User: The target is an NlpC/P60 family protein from Erythrobacteraceae.

Target sequence: MNADAAAFAKAAEDFIGTPFVLHGRSREHGVDCVGLVAGALEHIGRRPSAPHSYRLRNASIAGHLALAADNGFETVADHPAAPPCRGDLLLVRPGPAQAHLMIALSARHFVHAHAGLRRVALHSGKIAWPILHHWRLCAPNSGN

Starting minibinder: MSEKERRAIIRQQIGLYYELLEELEEIKKEIIKSGENEEENLIEWRYVKAETKLSIKNFKEDLQ

Computed backbone of the complex, before any changes:
Amino acid sequence: MNADAAAFAKAAEDFIGTPFVLHGRSREHGVDCVGLVAGALEHIGRRPSAPHSYRLRNASIAGHLALAADNGFETVADHPAAPPCRGDLLLVRPGPAQAHLMIALSARHFVHAHAGLRRVALHSGKIAWPILHHWRLCAPNSGN
Amino acid sequence: MSEKERRAIIRQQIGLYYELLEELEEIKKEIIKSGENEEENLIEWRYVKAETKLSIKNFKEDLQ
Repeated sequence: MNADAAAFAKAAEDFIGTPFVLHGRSREHGVDCVGLVAGALEHIGRRPSAPHSYRLRNASIAGHLALAADNGFETVADHPAAPPCRGDLLLVRPGPAQAHLMIALSARHFVHAHAGLRRVALHSGKIAWPILHHWRLCAPNSGN
Repeated sequence: MSEKERRAIIRQQIGLYYELLEELEEIKKEIIKSGENEEENLIEWRYVKAETKLSIKNFKEDLQ
């Protein structure tokens, strides 16, 4: 396990309780699922590139894909068979018009910005939704 | 994080999800009373309610 992925997961976990705000990019005022990922990357010392043109519903997943591609995430080769590891990023489809990002704390626990709860919250259990993409944060300054 | 801290967070999450479950019943009443986009809104309501109930179940299993 690389140190950056572990730090990313810890940073994301510390956002639990942060208000949900669509397009929010600040722990103080709120985040959405993109803002959570960007904020956690910022906390571990990265300079994340994050999309600004997306909607809450019927949004294209292009912005989510760009977030992963532009910020050091690589596709997990055994997706969908591979179990999530701590620090992994998952793009899921909870409903027909929704795409959502989740950060794994383990194979069973995840953090995400939850609109219904109006805050960053913990998710427990195997992901029951279709997993569209599964990524892992790479450590560009680490050979491990 | 300690096991004690983890269990405390899980209990907090259970409380939050129960609150949402209660809110969802009020939201259903509002959807029906309004009648606006009723079919679409009830479909979404059913998805969110099912997710909420499953989350509570999973968190309780985490506590044993």

All structures and binding effects here are computed by a model, not measured.

The first step is L20T, where the binder's leucine rests against target G116 and L117. What happens?

Advisor: The variant is predicted to bind far more weakly, so the start remains the incumbent, the best design so far. The model cannot place it reliably. Threonine is probably too short and polar to cover that patch.

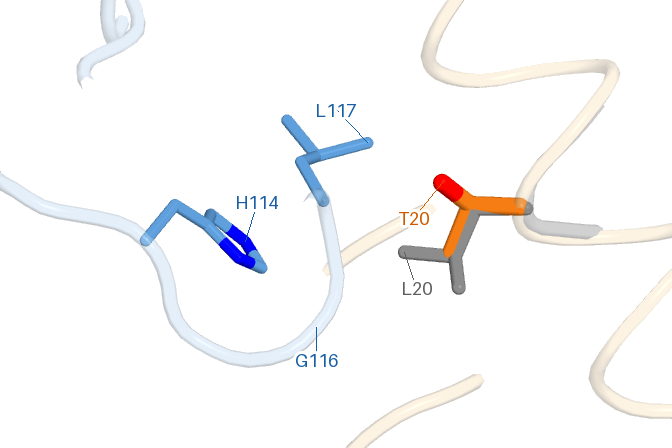
L20T laid onto the earlier pose near target H114, G116 and L117, with the old side chain gray, the new one orange and target residues blue. These views use one predicted model apiece and draw its polar contacts as dashes; the discussion ignores those that don't recur across predictions.

User: What about M1N+D62S? M1 touches target E13, while D62 forms a salt bridge with target R108 and hydrogen bonds with H109 and S124.

Advisor: The pair scores far below the incumbent and has no trustworthy pose. Losing the aspartate's polar contacts may be responsible, but the two swaps cannot be separated.

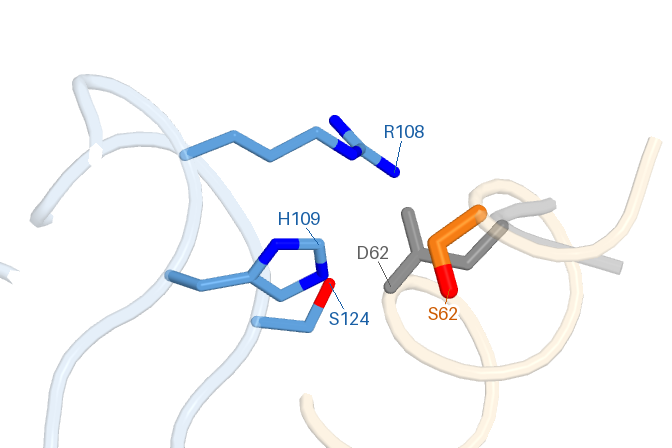
D62S laid onto the earlier pose, with target R108, H109 and S124.

User: In the binder's second helix, E51 lies against target W129. How does E51N fare?

Advisor: Predicted affinity is much higher, and this becomes the incumbent. N51 keeps the packing and adds hydrogen bonds to target W129 and the P94 backbone. Its amide can donate hydrogen bonds as well as accept them, which likely suits this spot better than a carboxylate.

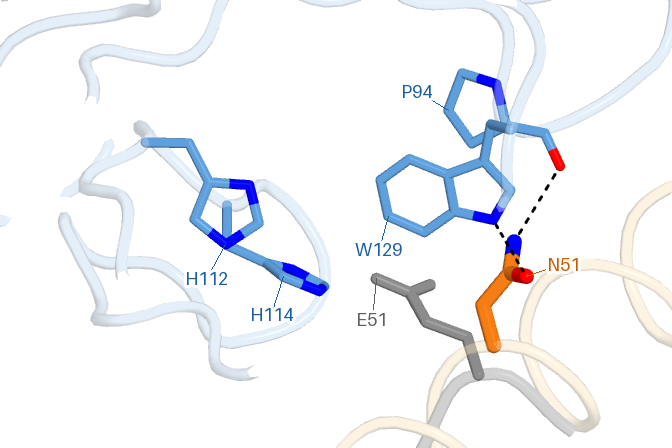
E51N with target P94, H112, H114 and W129.

User: And Q12E, at a first-helix glutamine with no lasting target contact?

Advisor: It is expected to enhance affinity greatly and is carried forward. E12 only grazes target R119, though their opposite charges may help. Elsewhere, binder M1 gains a backbone hydrogen bond to target E13, and binder R6 packs and hydrogen-bonds with target H109. Binder Y17 loses target H114 and L122, and binder N58 loses target G125, so the gain may reflect a broader resettling.

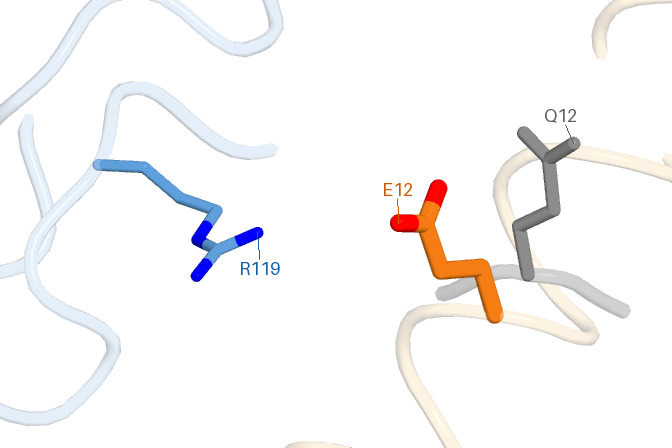
Q12E beside target R119.

User: Y18 also has no stable partner on the target. What does Y18E do?

Advisor: The calculation disfavors it. E18 finds no partner either. Binder Y17 gains contacts, but M1 lets go of target E13 and R6 loses its hydrogen bond to target H109, suggesting an indirect cost.

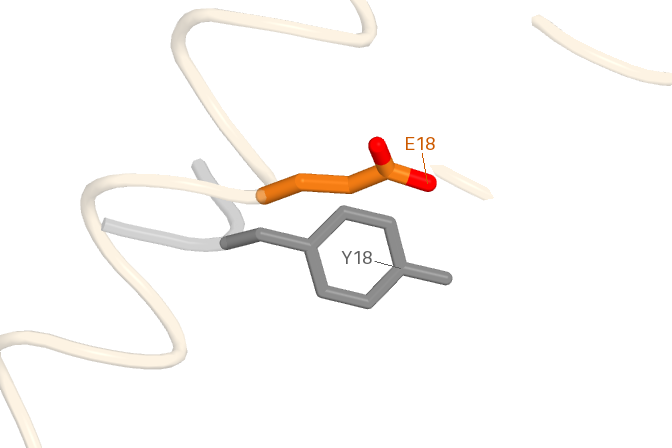
Y18E, with no target residue near enough to draw.

User: M1 now packs against target E13 and bonds to it through the backbone. What about M1H?

Advisor: Predicted affinity is lower, so methionine stays. H1 makes no persistent contact, and despite new packing elsewhere, binder R6 again loses its hydrogen bond to target H109. Methionine's flexible chain may help seat this end of the binder.

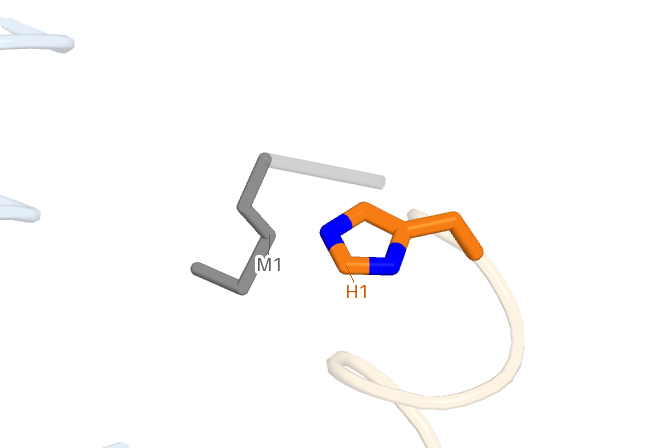
M1H with the old binder laid onto the new pose and no target residue close enough to draw.

User: L16 leans on target R119. How does L16H compare?

Advisor: It scores below the incumbent and is dropped. H16 keeps the packing and even adds a hydrogen bond to R119, so the contacts do not explain the loss.

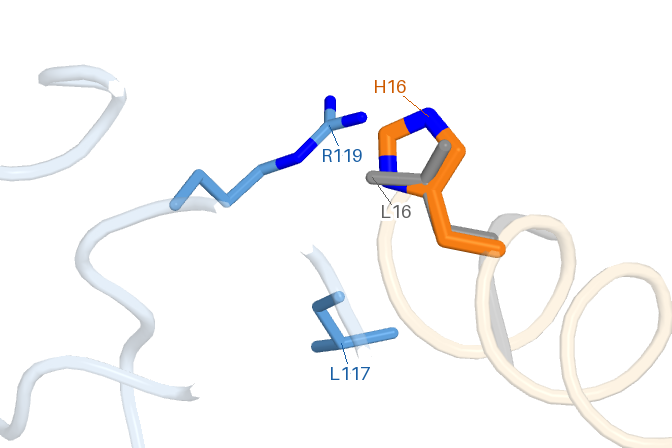
L16H with target L117 and R119.

User: Next is V48R+F59G. V48 has no regular contact, while F59 lies across target L122, H123 and S124.

Advisor: This variant is predicted to bind more tightly, and both swaps join the incumbent. R48 brushes target Q98 and G116, and G59 scarcely reaches target S124. These faint contacts offer no clear reason, and neither swap can take the credit from this step alone.

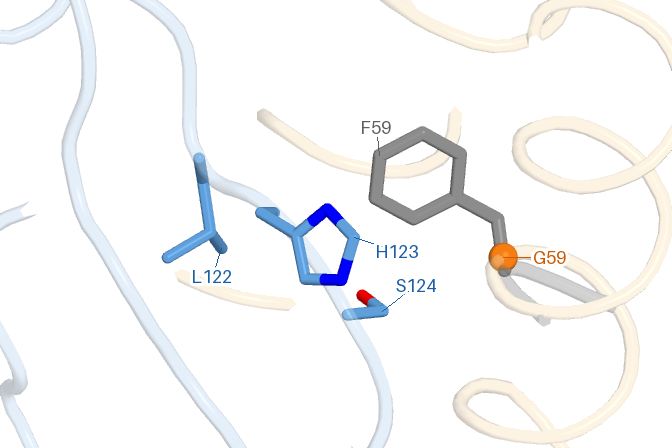
F59G with target L122, H123 and S124.

User: In this incumbent, E12 forms a salt bridge with target R119, and L16 packs against that arginine. What about E12K+L16A?

Advisor: Predicted affinity is about the same, and the incumbent stays. K12 has no steady partner, while A16 just reaches target L117 and R119. The salt bridge seems dispensable here, which cautions against explaining Q12E by charge alone.

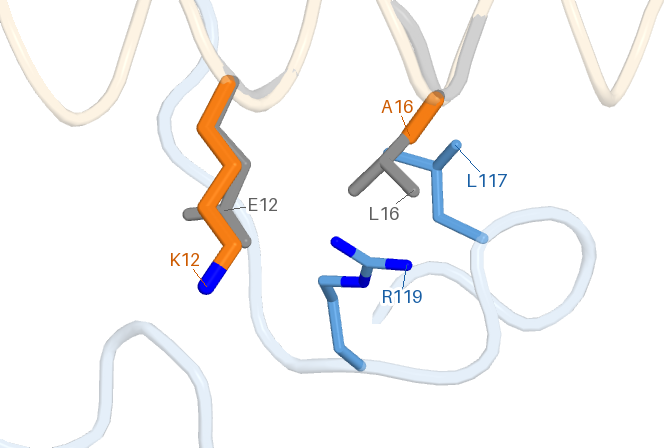
L16A and E12K with target L117 and R119.

User: And E22P+E44D? E22 makes no consistent contact, and E44 only skims target Q98.

Advisor: The pair scores level with the incumbent and is not kept. P22 stays unengaged, D44 hydrogen-bonds to target Q98, and binder Y17 regains packing with target H114. Proline often strains a helix, so a cost and a gain could cancel, or both could be negligible.

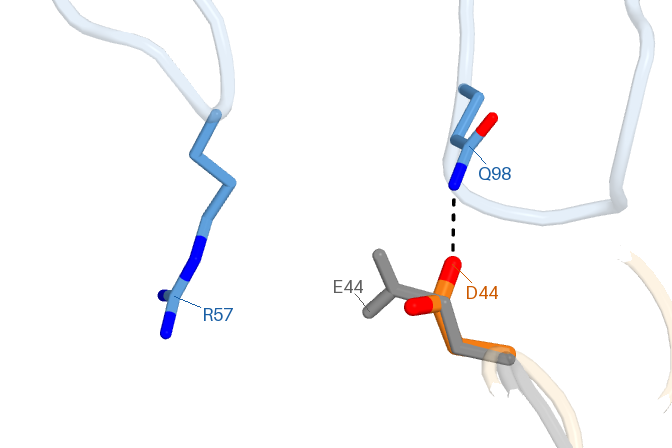
E44D with target R57 and Q98.

User: What if L16F replaces the leucine resting on target R119?

Advisor: The calculation has no real preference, so leucine remains. F16 packs against the same arginine, apparently doing the same job.

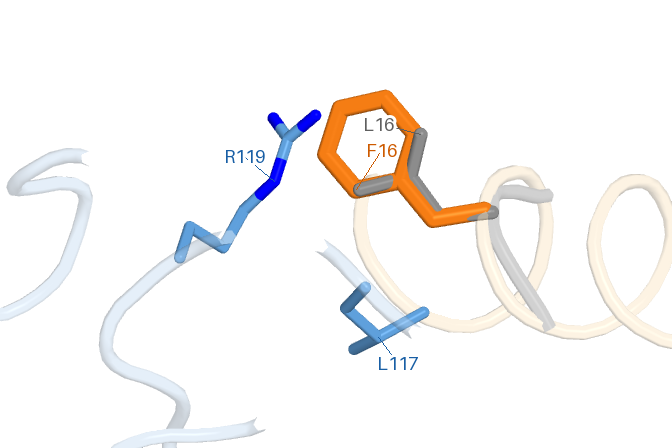
L16F with target L117 and R119.

User: How about E44A, given the glutamate's light touch on target Q98?

Advisor: It is expected to leave affinity essentially unchanged, and the incumbent holds. A44 has no stable contact, suggesting that the touch contributes little.

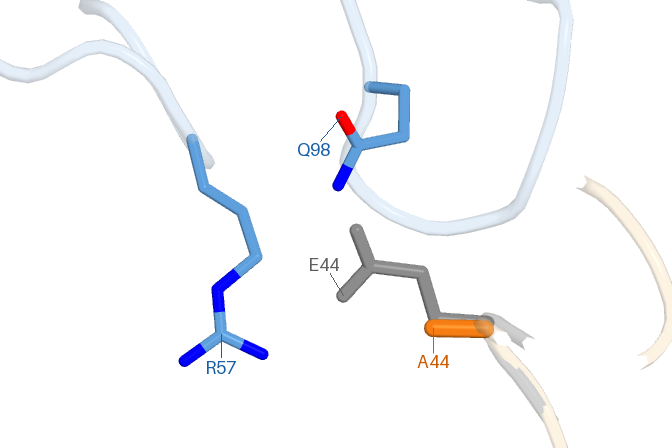
E44A with target R57 and Q98.

User: And E44A+R48E? Both old residues graze target Q98, and R48 also grazes G116.

Advisor: This scores about even with the incumbent, which is retained. A44 is unengaged and E48 brushes target G116. Since E44A alone is neutral, the charge at binder position 48 seems unimportant.

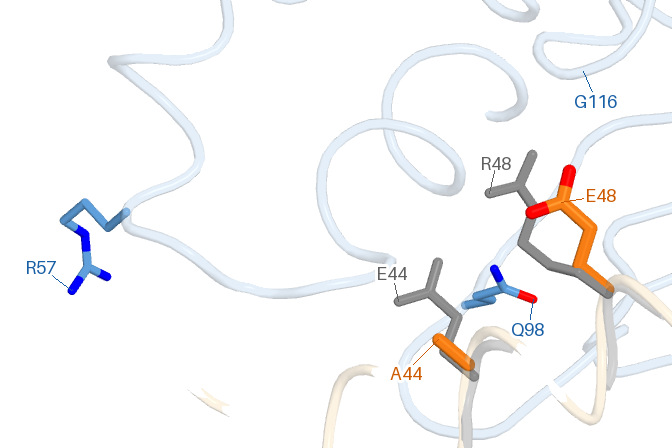
E44A and R48E with target R57, Q98 and G116.

User: Y17 sits against target L117. What does Y17Q do?

Advisor: The variant is predicted to bind about as tightly and is not adopted. Q17 still packs against L117, so that contact apparently needs no aromatic ring.

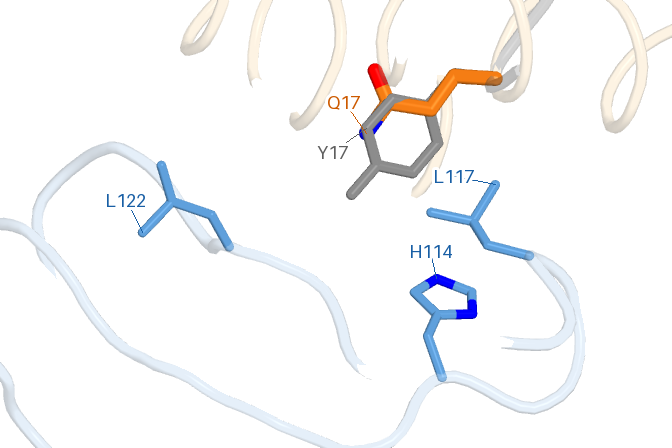
Y17Q with target H114, L117 and L122.

User: What about R48A, at the arginine that skims target Q98 and G116?

Advisor: Computed affinity hardly moves, and R48 stays. A48 has no lasting contact. This hints that the earlier paired gain comes from F59G or from removing valine, more than from adding arginine.

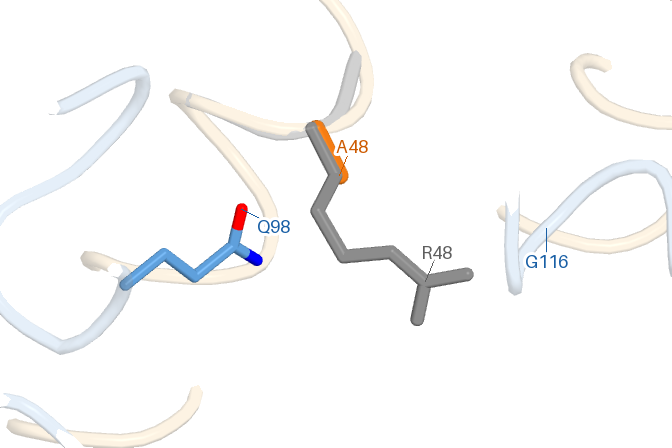
R48A with target Q98 and G116.

User: And L16Y+E38S? L16 packs against target R119, while E38 has no regular partner.

Advisor: The pair is neither favored nor disfavored by the calculation, leaving the incumbent in place. Y16 packs and hydrogen-bonds with R119, and S38 stays unengaged. As with histidine, an added hydrogen bond here comes with no predicted gain.

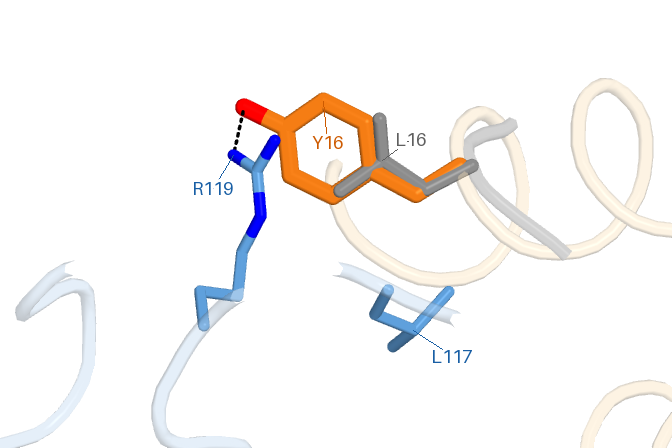
L16Y with target L117 and R119.

User: Which design is best overall, and what does this target want from a binder?

Advisor: The best carries Q12E+V48R+E51N+F59G and is predicted to bind far more tightly than the start, with a confidently modelled interface.

Its sequence: MSEKERRAIIREQIGLYYELLEELEEIKKEIIKSGENEEENLIEWRYRKANTKLSIKNGKEDLQ

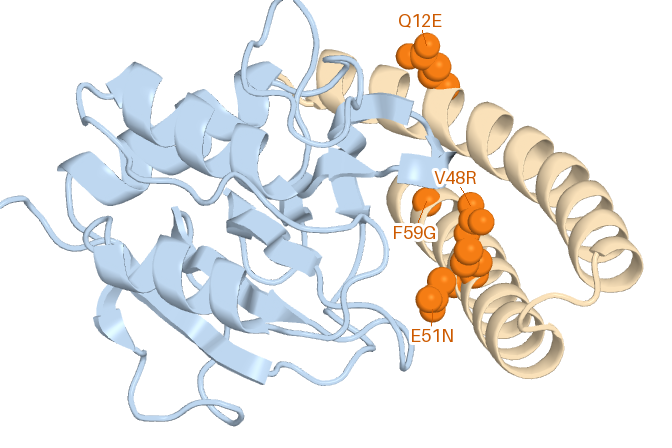
The whole final complex, with the target pale blue, the binder pale orange and side chains that differ from the start as orange spheres.

On the binder's first helix, the predictions favor leucine over threonine at 20, against target G116. They also favor glutamate over glutamine at 12, near target R119, although lysine is tolerated alongside L16A. Binder R6, I9, I10 and Q13 gather around target L122, and binder E23 pairs with target R118, but no swap tests these positions.

On the second helix, the clearest preference is asparagine at 51, hydrogen-bonding to target W129 and the P94 backbone. Binder Y47 covers target G95 and P96, while binder N58 and D62 hydrogen-bond to target S124, with D62 also reaching H109. Keeping that aspartate is prudent, though the evidence comes from a paired swap. Glycine at 59 is favored together with V48R.

Binder positions 17, 44 and 48 tolerate the alternatives tried in the best design, and 16 accepts small or aromatic side chains other than histidine. The predictions advise against L20T, M1N+D62S, M1H, L16H and Y18E, and favor keeping methionine at the binder's tip, against target E13.